Recognizing a Mixed Surface on a Bacterial Glycosyl Transferase Domain

A surface built from helices, strands and loops presents a mixed chemical problem. Its nonpolar groups lie among charged side chains and exposed peptide bonds, so a binder must cover the former while replacing the water it strips from the latter. The target here, a bacterial glycosyl transferase family 28 C-terminal domain-containing protein, offers such a site to an antibody Fv.

Target sequence: MILVAVGTTDFDALLQTMDELSTSLPEKMIMQIGRGQYTPKHCEYFRFAPSLSPYYERASLVVSHGGLGIVTEVLTRGRPLVAVEDPDQPDRHQREILSIWEQEGHLIWCKDLKTLPESIAQARLRHFRPYVPPECQIHEIVAEFLSSLR

Starting Fv: VH: QVQLVQSGAEVKKPGASVKVSCKASGYTFTNYKISWVRQAPGQGIEWMGWISPLSGVANYAQKVQGRVTMTTDRSTSTAYMDLRSLRSDDTAVYYCARGDFVEIEGILLRTGLGVWGQGTTVTVSS VL: DVVMTQSPLSLPVTLGQPASISCRSSQSLVDVFGNNDLNWFQQRPGQSPRRLIYKASNRDSGVPDRFSGSGSGTDFTLKISRVEAEDVGFYYCMQNYEYPFTFGGGTKVEIK

Modelled complex:
């Protein structure tokens, strides 16, 4: 199935675009709509779940906003990803990082909703390069901080 | 009241075509796919495909690809199934059917084929 | 395609006695929400199929409570607690987990 995910935010333009597109696709689509005002008419949906991991495990393709949290979650699970820019909430940092990750072959970065059907078609044919997240060292930083307070 | 009303019975010769209509009422026609199924005499039910009235896109079961065309007319809220190059083993009752949505524990879920037309008998005989 | 296998093919029953019909799928029908995408249909002689059960265990509106569905994953059962004369006909399971939708071969329920 195709998973559309907006995390804890809203992205009604993406939701509406994908909902309408679902009527022309043979594959089932499920939408995680978060705080969005748009209510899907053509596919199953939910707002929130304790974790999106079960949905990522079943997805053949994920379509999301460009939020780095959700993008990293999808890439760490090794799922094909089309990340979509919200034209009403531009984010220079997000664009810089996602452009690099697209260039490195980790995802497709869709900058225009009008081209989303083409991005989805490309994602079905493409072999994505695996993403390896940086090692987390936060426990060492916290331990040093606590020691310094003595 | 959601309703699907089909065209009347048809008798055809081998090699001819048949076009069955399915008029929808009581709901927004473009919001739901229409499925077509058939049932030969004394046999089980075979799903033939669906069409979306919104996009006009149809998806056919592999067993019937090449001989079937599904279309819709939004202005009359009517779906059509056209079966070509008829053979005697196409003799069956043809149904249109539509899914519905149900709410279970705060999630809106699609269900399968909750609304059915009355059926259209197509007889193919030499 | 998901293959649906029903048993028995023919089920003669005595009025007022229970009846049970089995349906097995070639793969799990559990969706990502944890629901089973399985439906049960009744087809009385000369009539269109009528859905009795959706999502494996939910009765449709107007369906008598003597009908119940159970099971999960690949194994499903339709039960009639007390068979009535009007229950004669064919019963089909159908999966709507993925396209194409596929039906079981049917079970003929008839009175002894």
């Amino acid at each position: 199935m195709i998973l559309v995910a907006v995390g804890t935010t809203d992205f009604d333009a993406l939701l509406q675009t994908m909902d309408e597109l679902s009527t022309s696709l043979p594959e089932k689509m499920i939408m995680q709509i978060g705080r969005g005002q748009y209510t899907p008419k053509h596919c199953e949906y939910f707002r929130f779940a304790p974790s999106l991991s079960p949905y990522y495990e079943r997805a053949s393709l994920v379509v999301s906003h460009g939020g780095l949290g959700i993008v990293t979650e999808v890439l760490t699970r090794g799922r094909p990803l089309v990340a979509v820019e919200d034209p009403d909430q531009p984010d220079r940092h997000q664009r810089e990082i996602l452009s690099i990750w697209e260039q490195e072959g980790h995802l497709i970065w869709c900058k225009d909703l009008k081209t989303l059907p083409e991005s989805i078609a490309q994602a079905r044919l493409r072999h994505f390069r695996p993403y390896v997240p940086p090692e987390c060292q936060i426990h060492e930083i916290v331990a040093e901080f606590l020691s310094s307070l003595r | 009241q959601v309703q699907l009303v089909q065209s009347g019975a048809e008798v055809k010769k081998p090699g001819a075509s048949v076009k069955v209509s399915c008029k929808a009422s009581g709901y927004t026609f473009t919001n739901y796919k229409i499925s077509w199924v058939r049932q030969a005499p004394g046999q089980g039910i075979e799903w033939m495909g669906w069409i979306s009235p919104l996009s006009g896109v149809a998806n056919y079961a592999q067993k019937v690809q090449g001989r079937v065309t599904m279309t819709t007319d939004r202005s009359t809220s009517t779906a059509y199934m056209d079966l070509r190059s008829l053979r005697s083993d196409d003799t069956a009752v043809y149904y249109c059917a539509r899914g519905d949505f149900v709410e279970i524990e705060g999630i809106l879920l699609r269900t399968g084929l909750g609304v059915w037309g009355q059926g259209t008998t197509v007889t193919v005989s030499s | 395609d998901v293959v649906m296998t029903q048993s028995p093919l023919s089920l003669p029953v005595t009025l007022g006695q229970p009846a049970s019909i089995s349906c097995r799928s070639s793969q799990s029908l559990v969706d990502v929400f944890g629901n089973n995408d399985l439906n049960w249909f009744q087809q009385r002689p000369g009539q269109s199929p009528r859905r009795l059960i959706y999502k494996a265990s939910n009765r449709d509106s107007g369906v008598p409570d003597r009908f119940s569905g159970s099971g999960s994953g690949t194994d499903f059962t339709l039960k009639i607690s007390r068979v009535e004369a009007e229950d004669v006909g064919f019963y089909y399971c159908m999966q709507n987990y993925e396209y194409p939708f596929t039906f079981g071969g049917g079970t003929k329920v008839e009175i002894k």

All structures and binding outcomes described here are computed predictions, not measurements. Antibody residues are marked HC (heavy chain) or LC (light chain) and numbered sequentially along each chain; unmarked residues belong to the target.

At the outset, CDR-H2 lies against the target's Thr23, Ser24, Leu25 and His42, CDR-H3 follows the strand from Cys43 to Tyr45, and CDR-L1 reaches Ile30, Phe46, Tyr55 and Arg58. Each candidate is compared with the working design, the best found up to that point.

The first candidate carries LC V32M in CDR-L1, and its predicted loss is large. LC Val32 rests against Tyr55 and Arg58 on a target helix, whereas the methionine variant cannot be placed with confidence. The space probably suits a compact, branched side chain better than a long, flexible one.

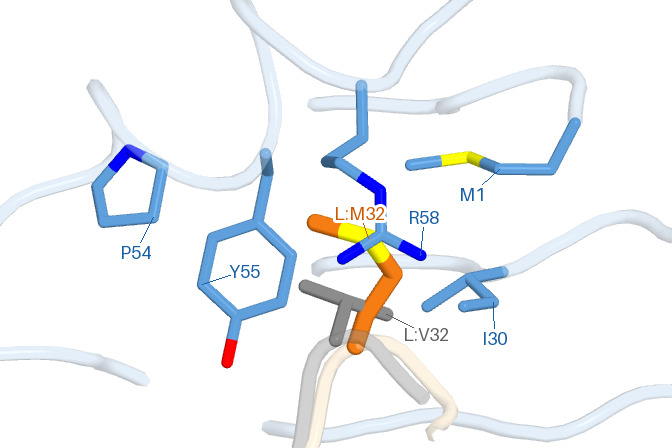
LC V32M is shown near Ile30, Pro54, Tyr55 and Arg58, with the old side chain gray, the new one orange and target residues blue. In every panel, a dashed line is a polar contact in that particular model; the text goes by what most predictions agree on, which may be fewer bonds.

With HC S52I in CDR-H2, predicted affinity decreases sharply. HC Ser52 fits against Thr23, and no reliable binding geometry emerges once it is replaced. Isoleucine may simply be too bulky for so close an approach to the helix.

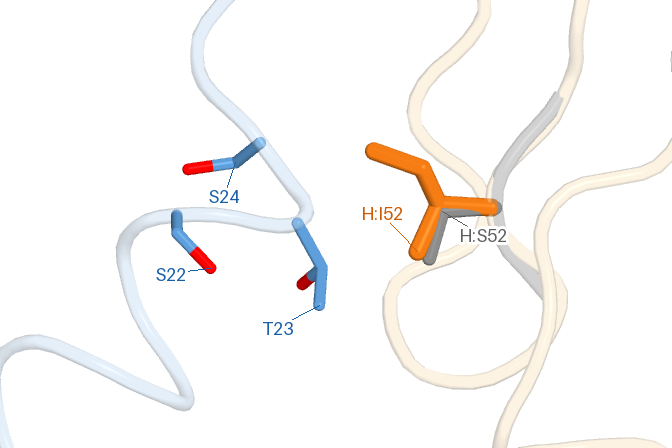
HC S52I is laid onto the earlier design's pose beside target Ser22, Thr23 and Ser24.

HC L109H in CDR-H3 leaves the modelled interaction about the same. Leucine and histidine both only graze Glu44, which suggests that this side chain contributes little. The working design keeps leucine.

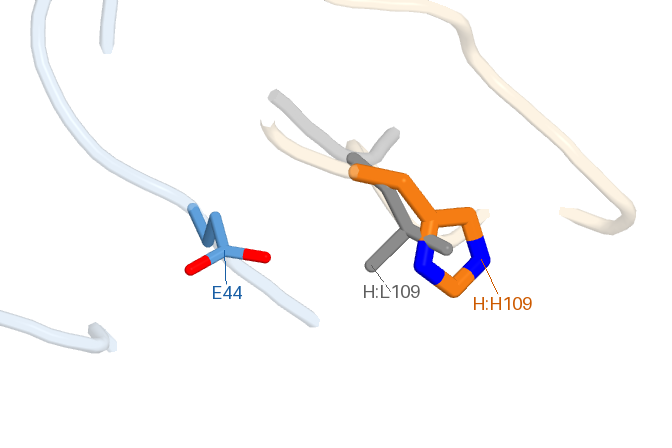
HC L109H appears with target Glu44.

LC F33S in CDR-L1 underperforms badly in silico. The ring of LC Phe33 nestles among Ile30, Glu44, Phe46 and Tyr55, while the serine variant yields no convincing complex. A small, polar side chain would leave this largely hydrophobic patch uncovered.

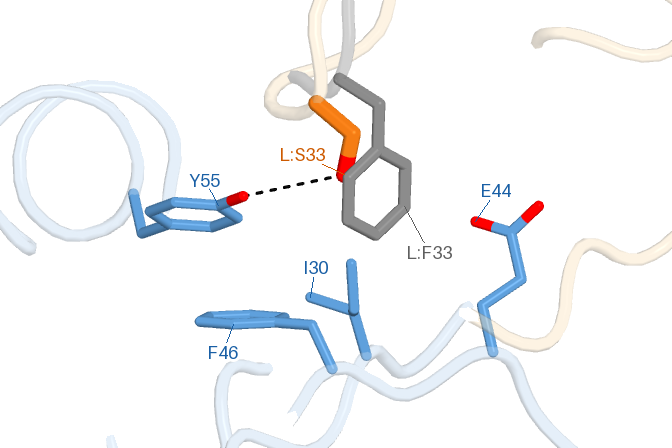
LC F33S is shown among target Ile30, Glu44, Phe46 and Tyr55.

For HC S55G in CDR-H2, the modelled interaction gets much weaker. HC Ser55 hydrogen-bonds to the backbone of Thr23 and lies against Thr23 and Ser24; with glycine, the Fv's position becomes uncertain. Losing both the hydroxyl and the side-chain packing is a plausible cause, perhaps compounded by a looser loop.

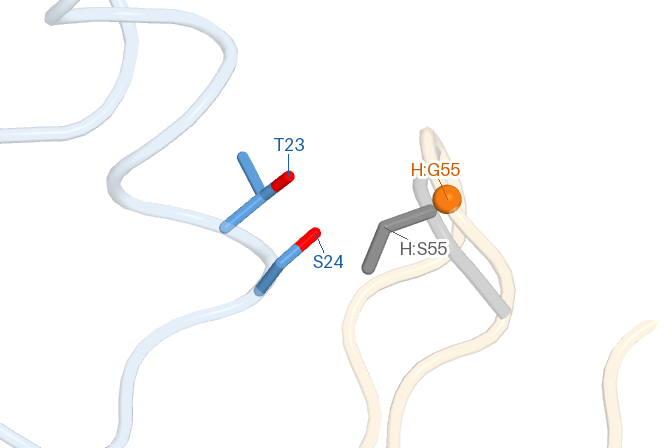
HC S55G appears next to target Thr23 and Ser24.

HC I104E in CDR-H3 outperforms the starting Fv in silico. Neither side chain holds a steady contact with the target, and the backbone hydrogen bond from HC Asn31 to His42 disappears, so the contacts do not explain the result. Glutamate may suit a solvent-facing position better than isoleucine does. This candidate becomes the working design.

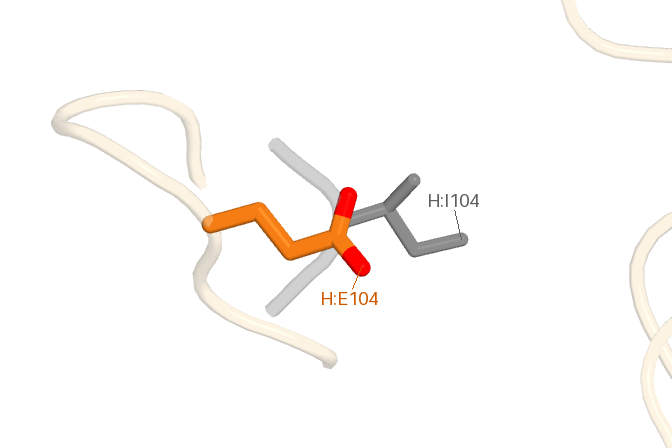
HC I104E is shown with the old binder laid onto the new pose and no target residue close enough to draw.

HC G106L, in the same loop, brings a large predicted loss. HC Gly106 skims Tyr45, Phe46 and Arg47, and the leucine variant finds no dependable pose. Glycine probably lets the loop bend or approach the strand in a way that a bulky residue prevents.

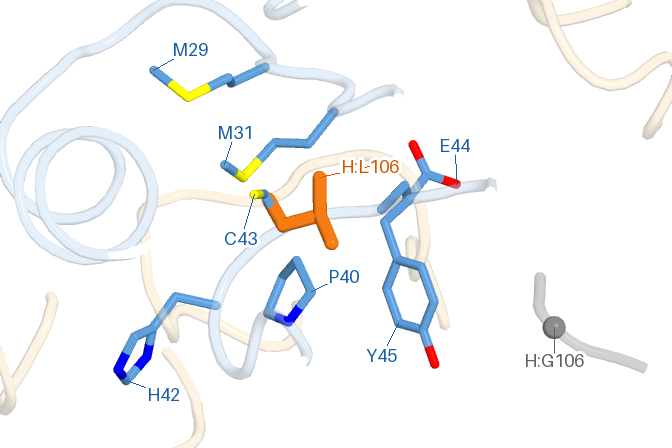
HC G106L is laid onto the earlier design's pose, with target Met29, Met31, Pro40 and His42 through Tyr45 drawn.

Predicted affinity decreases steeply with HC L108D, also in CDR-H3. HC Leu108 leans on Tyr45 and shares a main-chain hydrogen bond with it, but the aspartate variant has no well-defined placement. A short carboxylate offers the ring little surface and may be repelled by nearby backbone carbonyls.

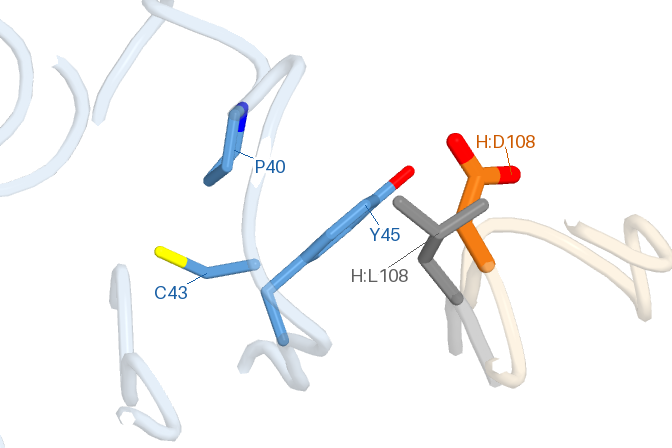
HC L108D is shown with target Pro40, Cys43 and Tyr45.

HC N31A in CDR-H1 underperforms the working design in silico. HC Asn31 only brushes Lys41 and His42, while alanine recovers the backbone hydrogen bond to His42. Elsewhere, Thr23 gains packing from HC Lys33 and loses it from HC Ser55. These exchanges give no clear explanation, but they show that an added hydrogen bond need not improve a design.

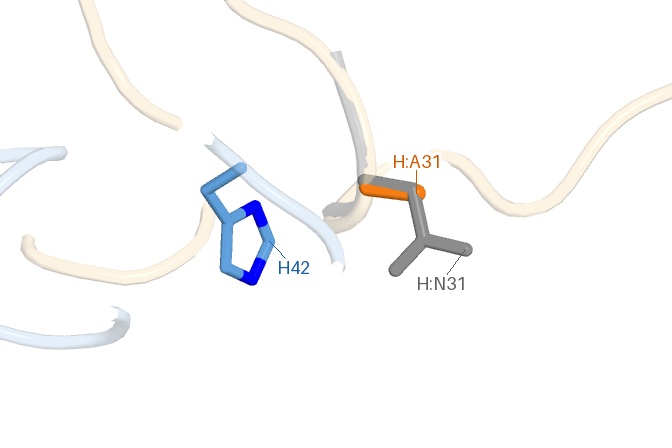
HC N31A appears beside target His42.

The candidate with LC F33V shows a large predicted loss. In the working design LC Phe33 contacts Ile30, Glu44 and Phe46, and with valine the complex is no longer confidently modelled. Since valine and serine both fare poorly, nonpolar character alone seems insufficient; the patch probably needs the ring's reach and breadth.

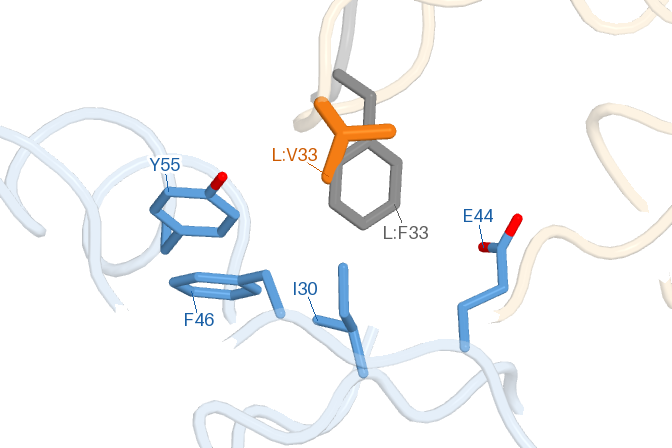
LC F33V is shown among target Ile30, Glu44, Phe46 and Tyr55.

Predicted affinity is essentially unchanged by HC I107V in CDR-H3. Isoleucine makes glancing contact with Tyr45 and Phe46, whereas valine settles against Phe46. Either branched side chain appears adequate, and isoleucine stays.

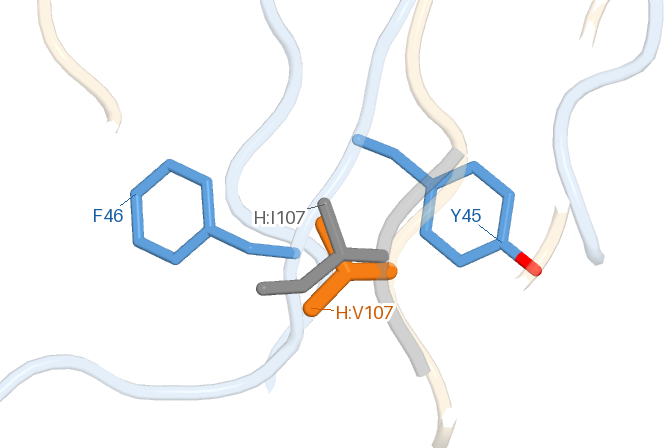
HC I107V appears with target Tyr45 and Phe46.

With HC L108R, the modelled interaction gets stronger. Arginine preserves leucine's packing and main-chain hydrogen bond with Tyr45, then extends along Lys41 and hydrogen-bonds to the backbone of Pro40 and Lys41. HC Gly106 also gains a main-chain hydrogen bond with Arg47, and LC Phe33 regains contact with Tyr55. Arginine's long stem can stand in for leucine while its guanidinium donates to carbonyl oxygens; aspartate can do neither, which may explain their opposite outcomes. The change joins HC I104E in the working design.

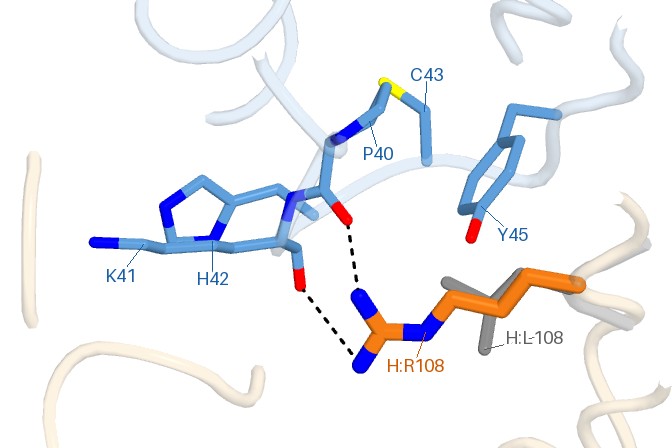
HC L108R is shown with target Pro40, Lys41, His42, Cys43 and Tyr45.

HC K33R in CDR-H1 performs on a par with the working design in silico. Lysine scarcely reaches Ser22, whereas arginine hydrogen-bonds to the backbone of Ser22 and Leu25, and HC Leu54 picks up contact with Thr23. The new bonds may only repay the cost of desolvating and ordering the side chain. Lysine is retained.

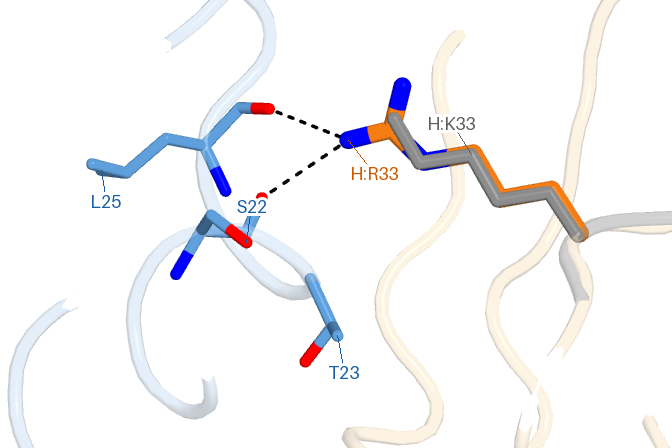
HC K33R appears near target Ser22, Thr23 and Leu25.

A predicted loss follows HC S55P. Serine here hydrogen-bonds to both the backbone and the side chain of Thr23; proline gives up these bonds but still lies against Thr23 and Ser24. HC Ser52 and the backbone of HC Leu54 form substitute hydrogen bonds to Thr23, while HC Leu54 loses contact with His42. Taken with the glycine result, this suggests that packing preserves the pose but does not replace the hydroxyl.

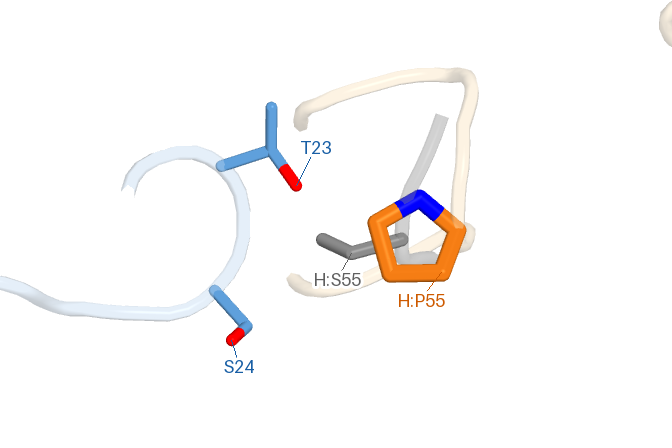
HC S55P is shown beside target Thr23 and Ser24.

Predicted affinity increases with HC L54F in CDR-H2. Leucine contacts His42, and phenylalanine keeps that contact while also covering Glu20 and Thr23. The broader ring apparently bridges the target's helix and the neighboring loop, and the change is kept.

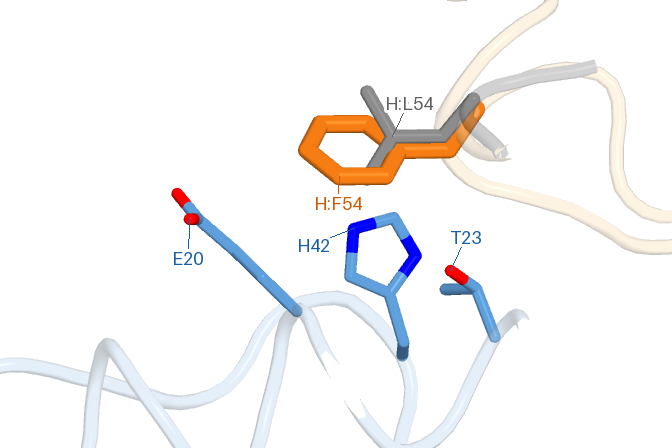
HC L54F appears with target Glu20, Thr23 and His42.

The best design overall combines HC L54F, HC I104E and HC L108R. It has a confidently modelled interface and far outperforms the starting Fv in silico.

Final Fv: VH: QVQLVQSGAEVKKPGASVKVSCKASGYTFTNYKISWVRQAPGQGIEWMGWISPFSGVANYAQKVQGRVTMTTDRSTSTAYMDLRSLRSDDTAVYYCARGDFVEEEGIRLRTGLGVWGQGTTVTVSS VL: DVVMTQSPLSLPVTLGQPASISCRSSQSLVDVFGNNDLNWFQQRPGQSPRRLIYKASNRDSGVPDRFSGSGSGTDFTLKISRVEAEDVGFYYCMQNYEYPFTFGGGTKVEIK

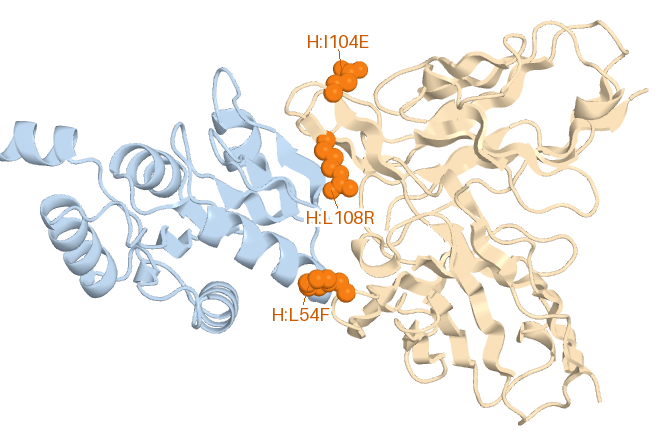
The whole final complex is shown with the target pale blue, the binder pale orange and the side chains that differ from the start as orange spheres.

For this target, the predictions favor broad aromatic rings in two places: LC Phe33 on the patch around Ile30, Phe46 and Tyr55, and HC Phe54 across Glu20, Thr23 and His42. Close to the helices they favor small side chains, with LC Val32 against Tyr55 and Arg58, HC Ser52 against Thr23, and HC Ser55 supplying a hydroxyl to that same threonine.

Along the strand, the modelled interface relies on the target's backbone. HC Gly106 pairs with Arg47, HC Arg110 bonds to His42 and Glu44, and HC position 108 does best with a long, positively charged donor that covers Tyr45 and reaches Pro40 and Lys41. Glutamate is preferred to isoleucine at HC 104 and asparagine to alanine at HC 31, for reasons the contacts leave open, while HC 33, 107 and 109 tolerate the changes tried.

The predictions argue against shrinking LC Phe33, enlarging LC Val32, HC Ser52 or HC Gly106, removing the hydroxyl of HC Ser55, and placing aspartate at HC 108.